# Nanobody substitutions against a UspA domain protein

The target was a UspA domain-containing protein from Gammaproteobacteria.

Target sequence: MFKNVLLAIDLNHKNQHQAAIDAAKQHAEMGSQLYVVSVIPLIETEGFVSSFLPQGYDKALIEKGQNVLREFTQTHLSGVDNIKHLVTHGKVYERIVEMAEQLSIDLIITTANNPVDPKHPNNFGPNVARISRNAGCSVLIIR

Starting nanobody, numbered sequentially along the chain: DVQLVESGGGLVQPGGSLRLSCAASESSIVFSVMAWYRQGPGEQRELVAVIFPLGNTLYADSVKGRFTISRDNAKNMVYLLMSNLRPEDTAVYYCNRFRGEPWGQGTQVTVSS

Co-folded model of the target and the binder:
């Protein structure tokens, strides 16, 4: 029985998460605390480009992400009570692993995003690979 | 990875207008910094315009006041409205995430009489 479950949602690929959502819902129905987490990549906020943005831009971006994520879970996880919504920015796999440690997560649920490689059609993307390699807890990778 | 397809280029007379479109598939660009670049004959690719997730924009000095970058998150599209076109705007125009790879095929804009 997993007590604390992290569902990783990529807000840029919302339609690719249905099986992961279903798995998270099953765990929540069995009494798990569900944390739905999204990480906004920060590549564009470092260096030259960030000097042109107003103060508080990062906070406003996080707030927008939180609103989108709450709408997403209201639609796809209706009936699940006590969902914790977390949005941050940074390197995706690092933030997921850090949050899993900070929140004492027992299971990370993530969707594989396969790179296009005809020779290796079953490989999963670099973030999923790095999460599975670096997490200190169980990882469920949905194909 | 985002699949990006540029369109809307063509031949136009000086002073004319064109609207370029960038269609993203496979992934949403809502939380991405998006940009238009261009590469003229024998030139290096240069940044033309940037649009941030919350709508802030930046422009190269050479296009300020003539070009407008915009985004439509519902359609997963980025646009470049080019007005008062000049012969020096002739280039292949590319859409990408800011500092992203790989590059698409681009769309050719030719400004000549």
């Amino acid at each position: 029985m997993f007590k604390n479950v992290l569902l990783a949602i990529d807000l840029n690929h919302k339609n690719q998460h249905q099986a992961a959502i279903d798995a998270a819902k099953q765990h929540a129905e069995m009494g798990s605390q569900l944390y739905v987490v999204s990480v906004i990549p920060l590549i564009e906020t470092e260096g030259f480009v960030s000097s042109f943005l107003p103060q508080g831009y990062d906070k406003a971006l996080i707030e927008k992400g939180q609103n989108v994520l709450r709408e997403f879970t209201q639609t796809h996880l209706s009936g699940v009570d006590n969902i914790k919504h977390l949005v941050t920015h940074g390197k995706v796999y690092e933030r997921i692993v850090e949050m899993a440690e900070q929140l004492s997560i027992d299971l990370i649920i993530t969707t594989a995003n396969n790179p296009v490689d005809p020779k290796h059609p079953n490989n999963f993307g670099p973030n999923v690979a790095r999460i599975s390699r670096n997490a200190g807890c169980s990882v469920l990778i949905i194909r | 990875d985002v699949q990006l397809v540029e369109s809307g280029g063509g031949l136009v007379q000086p002073g004319g207008s064109l609207r370029l479109s960038c269609a993203a598939s496979e992934s949403s660009i809502v939380f991405s910094v998006m940009a238009w670049y261009r590469q003229g004959p024998g030139e290096q690719r240069e940044l033309v315009a940037v649009i941030f997730p919350l709508g802030n924009t930046l422009y190269a000095d050479s296009v300020k006041g003539r070009f407008t970058i915009s985004r439509d998150n519902a359609k997963n599209m980025v646009y470049l409205l080019m007005s008062n076109l000049r012969p020096e705007d002739t280039a292949v125009y590319y859409c990408n995430r800011f500092r992203g790879e790989p590059w698409g095929q681009g769309t050719q804009v030719t400004v000549s009489s």

All structures and binding outcomes here were computed rather than measured.

## The CDR1 contact patch

Round 1 tested F31R. The binder's Phe31, in CDR1, lay against target Leu11, Ile40, Leu61, Lys64, Gly65 and Val68. Carrying F31R, the binder was predicted to bind less well than the starting design. It could not be placed reliably on the target, so its contacts were unknown. This mostly nonpolar patch probably suited an aromatic ring better than a charged arginine.

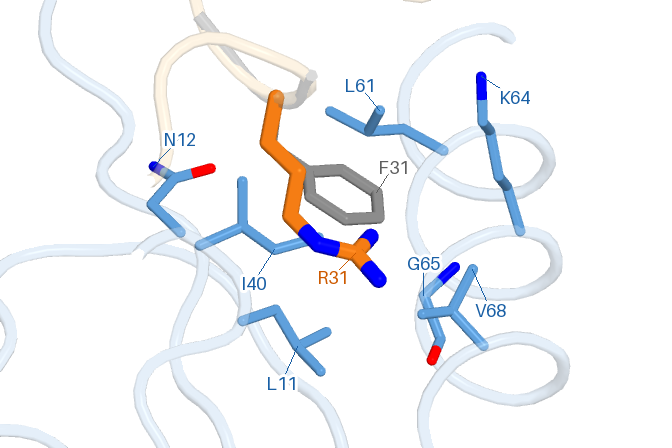
F31R overlaid on the earlier pose near target Leu11, Ile40, Leu61 and Val68, with the old side chain gray, the new one orange and target residues blue. These views use one predicted model apiece and draw its polar contacts as dashes; the description keeps to bonds found in a majority of the models.

Round 2 combined F31H, at the same patch, with F98I in CDR3, where the binder's Phe98 touched target Glu44 and Val49. The predicted effect on binding was a reduction, and no dependable pose emerged. Histidine's smaller, more polar ring may have fitted the patch poorly, though either substitution could have been responsible.

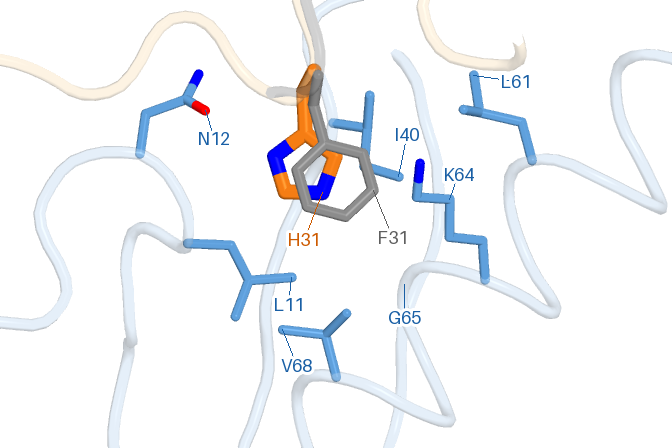
F31H overlaid on the earlier pose near target Leu11, Ile40, Leu61 and Val68.

## CDR2 and the target's aromatic residues

Round 3 introduced N56P in CDR2, where the binder's Asn56 touched target Leu53. With N56P, predicted affinity rose, and this became the best design so far. The proline met target Phe52, Leu53, Pro54 and Tyr57. The backbone of binder Pro53 gained a hydrogen bond to target Tyr57, while binder Phe98 lost contact with target Val49. The compact ring probably both matched this nonpolar surface and steadied the loop.

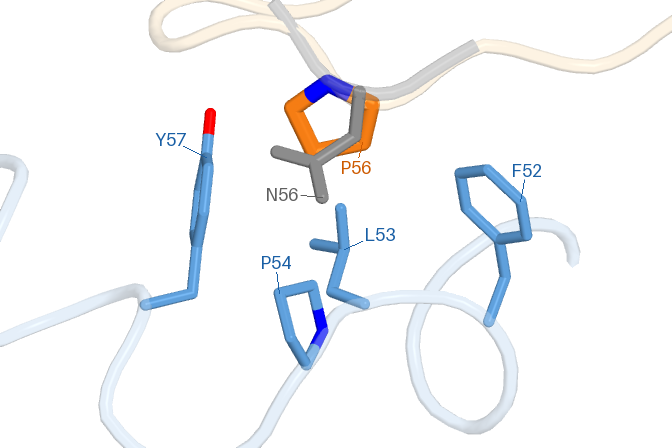
N56P beside target Phe52, Leu53, Pro54 and Tyr57.

Round 4 tried L58N, replacing a binder leucine that rested on target Phe48 and Phe52. Carrying L58N, the binder was about level with the best design so far in predicted binding, and the substitution was not kept. Asn58 retained only the contact with target Phe52. New contacts may have compensated: binder Leu47 and Val50 reached target Phe48, and binder Arg99 hydrogen-bonded to the backbone of target Glu44.

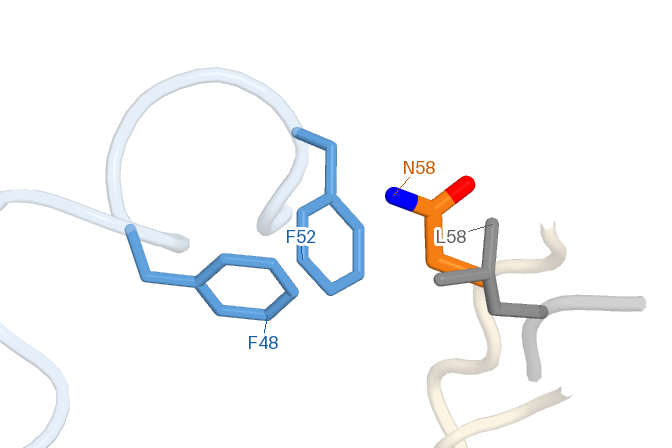
L58N beside target Phe48 and Phe52.

Round 5 combined S32T, F52N and P53N. The binder's Ser32 hydrogen-bonded to target Asn12, its Phe52 touched target Val49, Phe52 and Leu53, and its Pro53 backbone bonded to target Tyr57. The computed effect on binding was a large reduction, with no trustworthy placement. Exchanging nonpolar CDR2 residues for asparagines plausibly weakened hydrophobic contact, but no substitution was isolated.

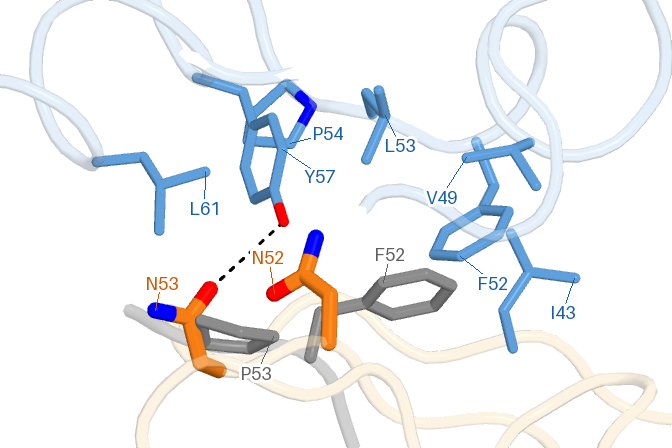
F52N and P53N near target Val49, Phe52, Leu53, Tyr57 and Leu61.

## The CDR1 backbone and the CDR2 contacts

Round 6 made S28F, P56K and F98Y. The binder's Ser28 sat against target Asn12, joined by a backbone-to-backbone hydrogen bond. Its Pro56 touched target Phe52, Leu53, Pro54 and Tyr57, and its Phe98 touched target Phe48. With these substitutions, predicted affinity fell sharply, and the binding geometry was uncertain. A flexible, charged lysine would have undone what proline offered, although the other changes may also have mattered.

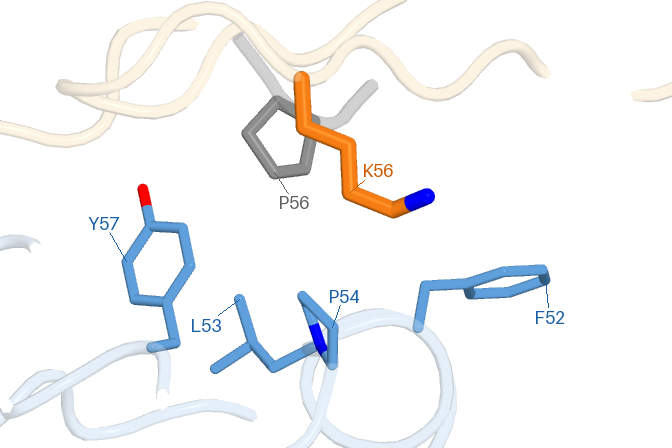
P56K near target Phe52, Leu53, Pro54 and Tyr57.

Round 7 paired S28Y, next to target Asn12, with L54E. The binder's Leu54 lay against target Tyr57, Ala60, Leu61 and Lys64. Carrying both, the binder was severely impaired in predicted binding and had no reliable pose. Despite the nearby lysine, this largely hydrophobic surface probably disfavored glutamate. Tyrosine might also have crowded the backbone contact.

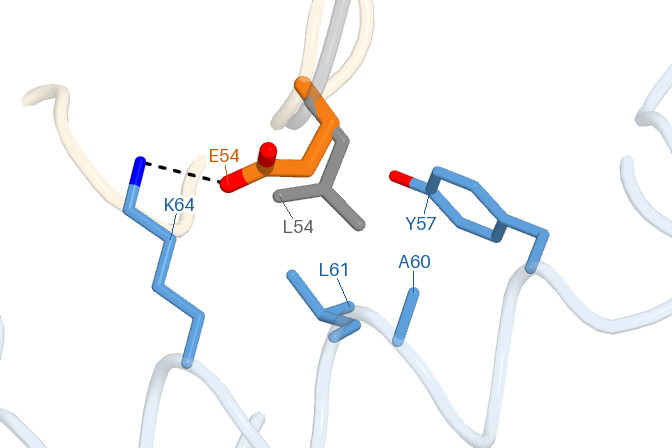
L54E near target Tyr57, Ala60, Leu61 and Lys64.

Round 8 combined F52M and L58Y. The binder's Phe52 touched target Val49, Phe52 and Leu53, and its Leu58 touched target Phe48 and Phe52. The predicted effect on binding was an improvement, and both were carried forward. Met52 kept the old contacts and added target Tyr57, Tyr58 stayed against both phenylalanines, and binder Leu47, in the framework, reached target Phe48. Methionine's flexibility and tyrosine's aromatic face may each have improved the fit, but their contributions could not be separated.

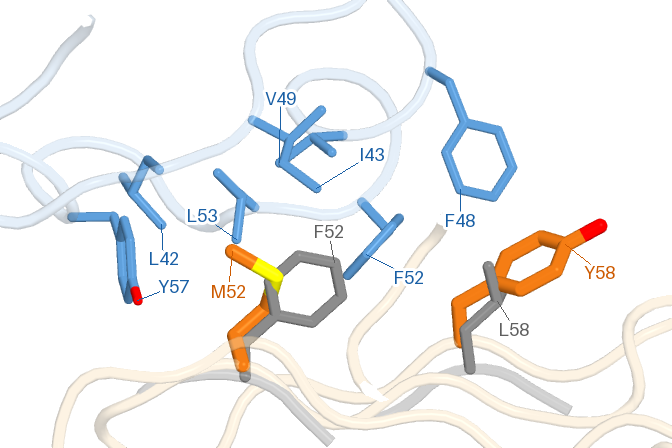
F52M and L58Y among target Phe48, Val49, Phe52, Leu53 and Tyr57.

## CDR1 around target Asn12

Round 9 tested F31I with S32A. The binder's Phe31 still occupied its nonpolar patch and now made a backbone hydrogen bond to target Asn12, which binder Ser32 only grazed. With this pair, computed affinity dropped steeply, and no credible pose was found. If position 31 was responsible, hydrophobicity alone was insufficient, perhaps because a branched isoleucine could not cover the area of a flat ring.

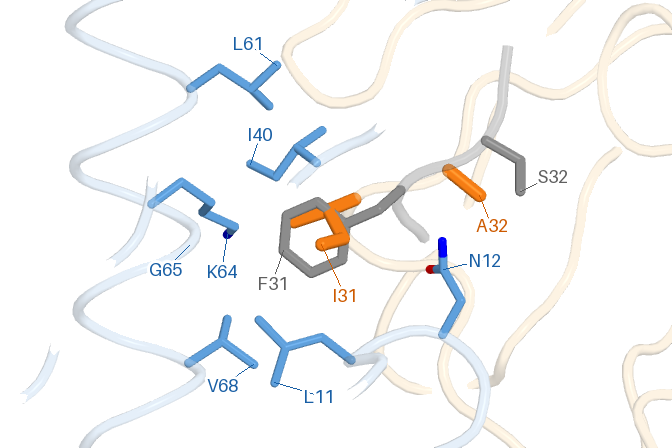
F31I and S32A near target Leu11, Asn12, Ile40, Leu61 and Val68.

Round 10 paired V30S with F31S. The binder's Val30 brushed target Asn12, while its Phe31 covered the patch around target Leu11 and Val68. Carrying both serines, the binder was predicted to bind much less well, and its position was unresolved. Loss of the ring was the likelier cause, in line with the other replacements of Phe31, though V30S was not tested alone.

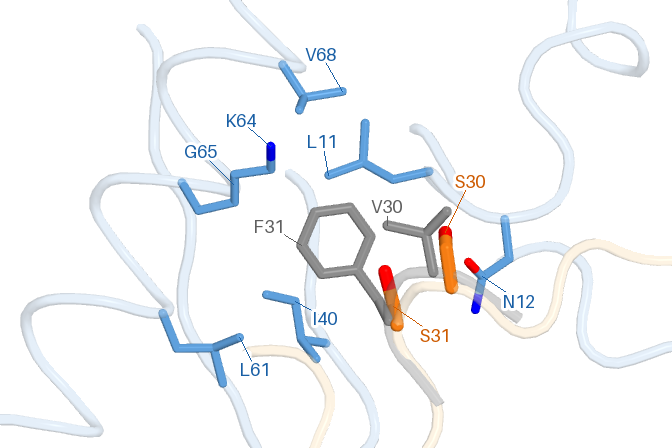
F31S and V30S overlaid on the earlier pose near target Leu11, Asn12, Ile40 and Val68.

## The helix around target Leu61

Round 11 made S28H and P53Y. The binder's Ser28 held its backbone bond with target Asn12, while its Pro53 touched target Leu61 and bonded through the backbone to target Tyr57. The modelled effect on binding was a large reduction, without a dependable pose. Both substitutions put bulky rings at close backbone contacts, and either could have disturbed them.

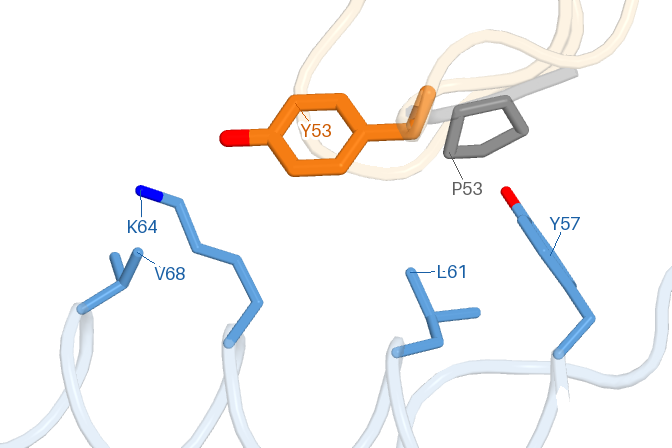
P53Y near target Tyr57, Leu61, Lys64 and Val68.

Round 12 tested L54R alone, replacing the binder leucine that met target Tyr57, Ala60, Leu61 and Lys64. With L54R, predicted affinity fell greatly, and the complex could not be modelled with confidence. Arginine would have brought positive charge onto nonpolar surface beside a lysine. Together with the glutamate variant, this suggested that the site disfavored charge of either sign.

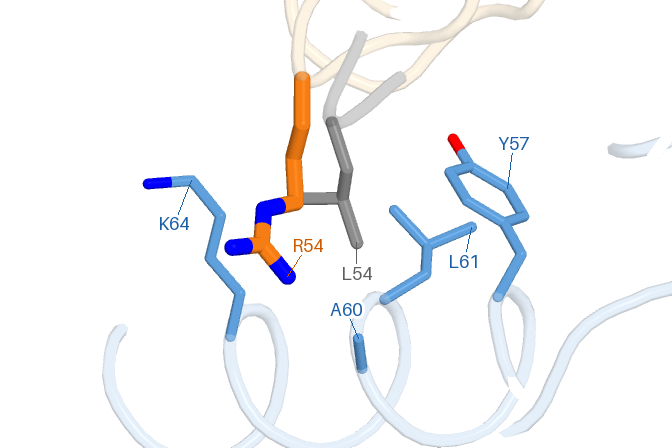
L54R near target Tyr57, Ala60, Leu61 and Lys64.

## Target Phe48, Phe52 and the surrounding contacts

Round 13 combined E26Y, V50I and G100E. The binder's Glu26 grazed target His13, its Val50 lightly touched target Phe48 and Phe52, and its Gly100 had no consistent contact. Carrying these substitutions, the binder was improved in predicted binding, and all were kept. Ile50 sat firmly against both phenylalanines, Tyr26 brushed target His13 and Gln16, and Glu100 still lacked a stable partner. Isoleucine's extra carbon may have closed a gap, but V50I was never tested separately.

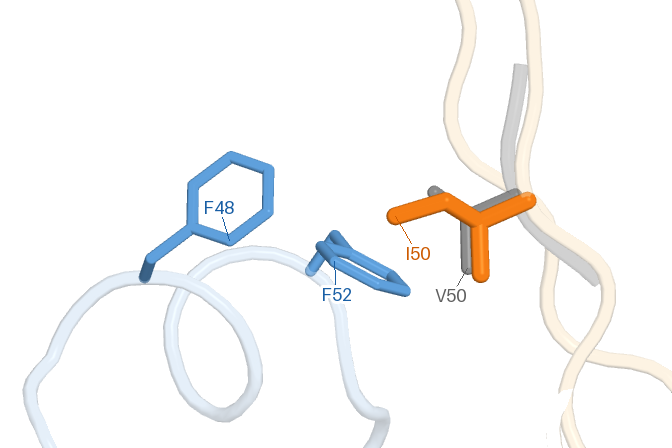
V50I beside target Phe48 and Phe52.

Round 14 made S28D, Y58D and F98I. The binder's Ser28 adjoined target Asn12, its Tyr58 touched target Phe48 and Phe52, and its Phe98 touched target Phe48. The predicted effect on binding, judged against the best design so far, was a large reduction. Asp28 kept the serine's contacts and added a salt bridge to target Lys14, and binder Pro56 regained target Phe52. Asp58 remained against both phenylalanines, while Ile98 lost steady contact. Charge beside those rings and the loss of aromatic contact probably outweighed the gains.

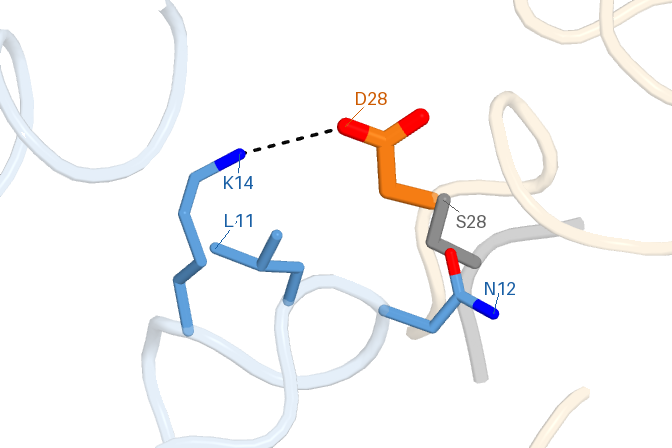
S28D near target Leu11, Asn12 and Lys14.

Round 15 tried P56L, where the binder's proline rested on target Leu53, Pro54 and Tyr57. With P56L, computed affinity fell sharply. Leu56 only skimmed target Phe52 and Pro54. Binder Phe31 and Ser32 lost their hydrogen bonds to target Asn12, and the backbone bond to target Tyr57 shifted from binder Pro53 to Leu54. Binder Phe98 gained contact with target Val49, and binder Arg99 formed a salt bridge with target Glu44. Since leucine is also nonpolar, proline's shape and rigidity were probably what mattered.

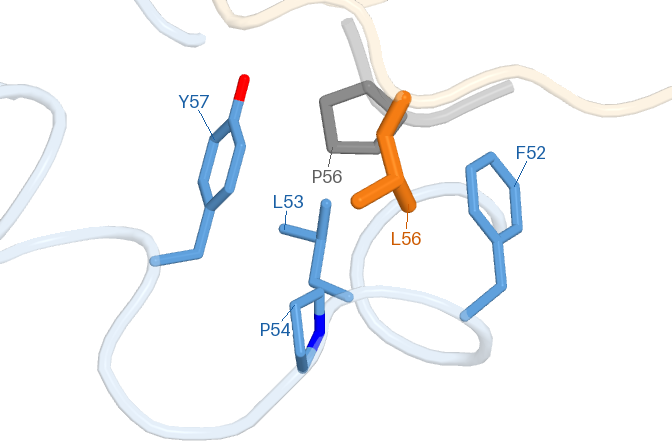
P56L near target Phe52, Leu53, Pro54 and Tyr57.

Round 16 paired I50L with Y58R, replacing binder residues that both lay against target Phe48 and Phe52. Carrying the pair, the binder was impaired in predicted binding. Both new side chains kept those partners, although binder Ser32 lost its hydrogen bond to target Asn12. The contacts did not clearly explain the decline, which may have reflected altered shape or the added charge.

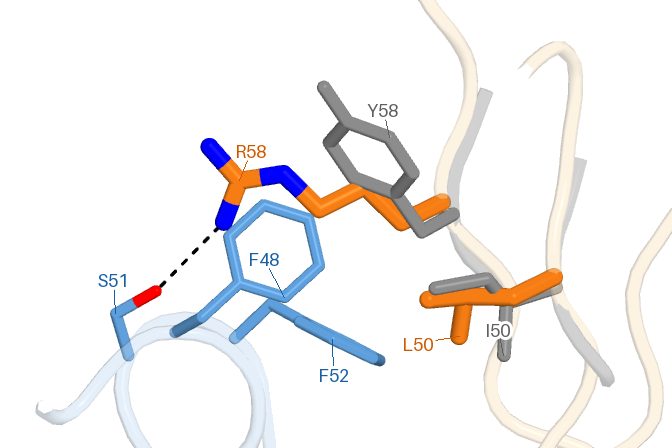
Y58R and I50L near target Phe48, Ser51 and Phe52.

## The hydrogen bond at binder position 32

Round 17 tested S32A alone, removing a binder hydroxyl that hydrogen-bonded to target Asn12. The predicted effect on binding was roughly neutral, and the serine was retained. Ala32 only brushed that asparagine, so the bond apparently contributed little. This also pointed to F31I as the likelier cause of the loss in round 9.

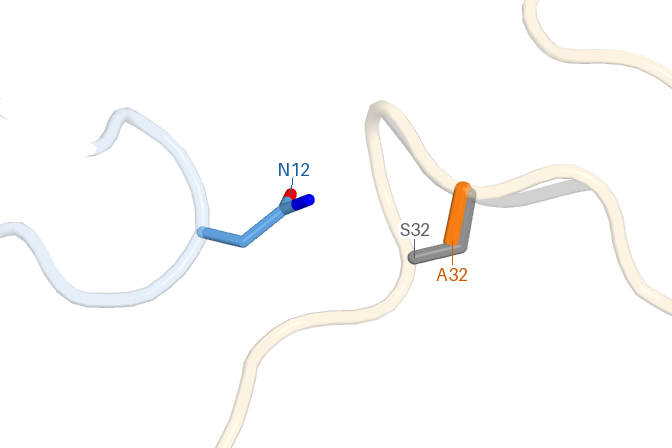
S32A beside target Asn12.

## The interface as a whole

The best design overall came from round 13 and carried E26Y, V50I, F52M, N56P, L58Y and G100E. It was predicted to bind far better than the starting nanobody, with moderate confidence in the modelled interface.

Final sequence: DVQLVESGGGLVQPGGSLRLSCAASYSSIVFSVMAWYRQGPGEQRELVAIIMPLGPTYYADSVKGRFTISRDNAKNMVYLLMSNLRPEDTAVYYCNRFREEPWGQGTQVTVSS

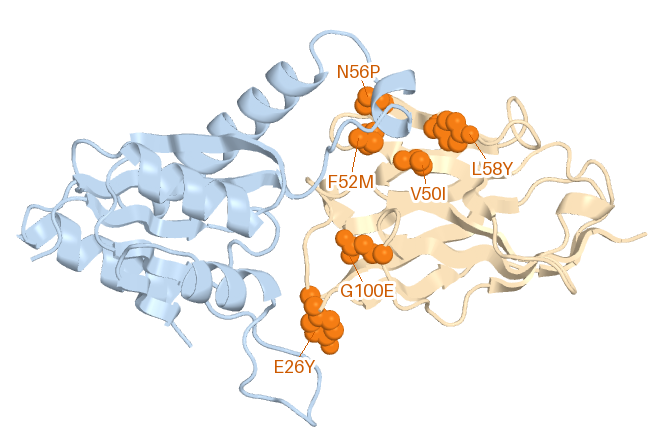
The final complex, with the target pale blue, the binder pale orange and side chains differing from the start as orange spheres.

The predictions favored a largely hydrophobic binding face. In CDR1, they favored phenylalanine at binder position 31, covering the patch around target Leu11, Ile40, Leu61 and Val68. A small serine at binder position 28 suited the backbone pairing with target Asn12, although its replacements were only tested in combination. Binder position 32 accepted serine or alanine.

In CDR2, they favored Leu54 against the helix bearing target Tyr57 and Leu61, flanked by the binder's Pro53 and Pro56. The evidence was most direct for Leu54 and Pro56. Binder Ile50, Met52 and Tyr58, supported by Leu47 and Phe98, gave nonpolar and aromatic cover to the region around target Phe48 and Phe52. Position 58 had some latitude, since neutral asparagine was tolerated in place of leucine.

The predictions argued against shrinking the ring at binder position 31, giving up proline at 56, or placing charge at 31, 54 and probably 58. New salt bridges did not rescue designs that had lost close nonpolar contact.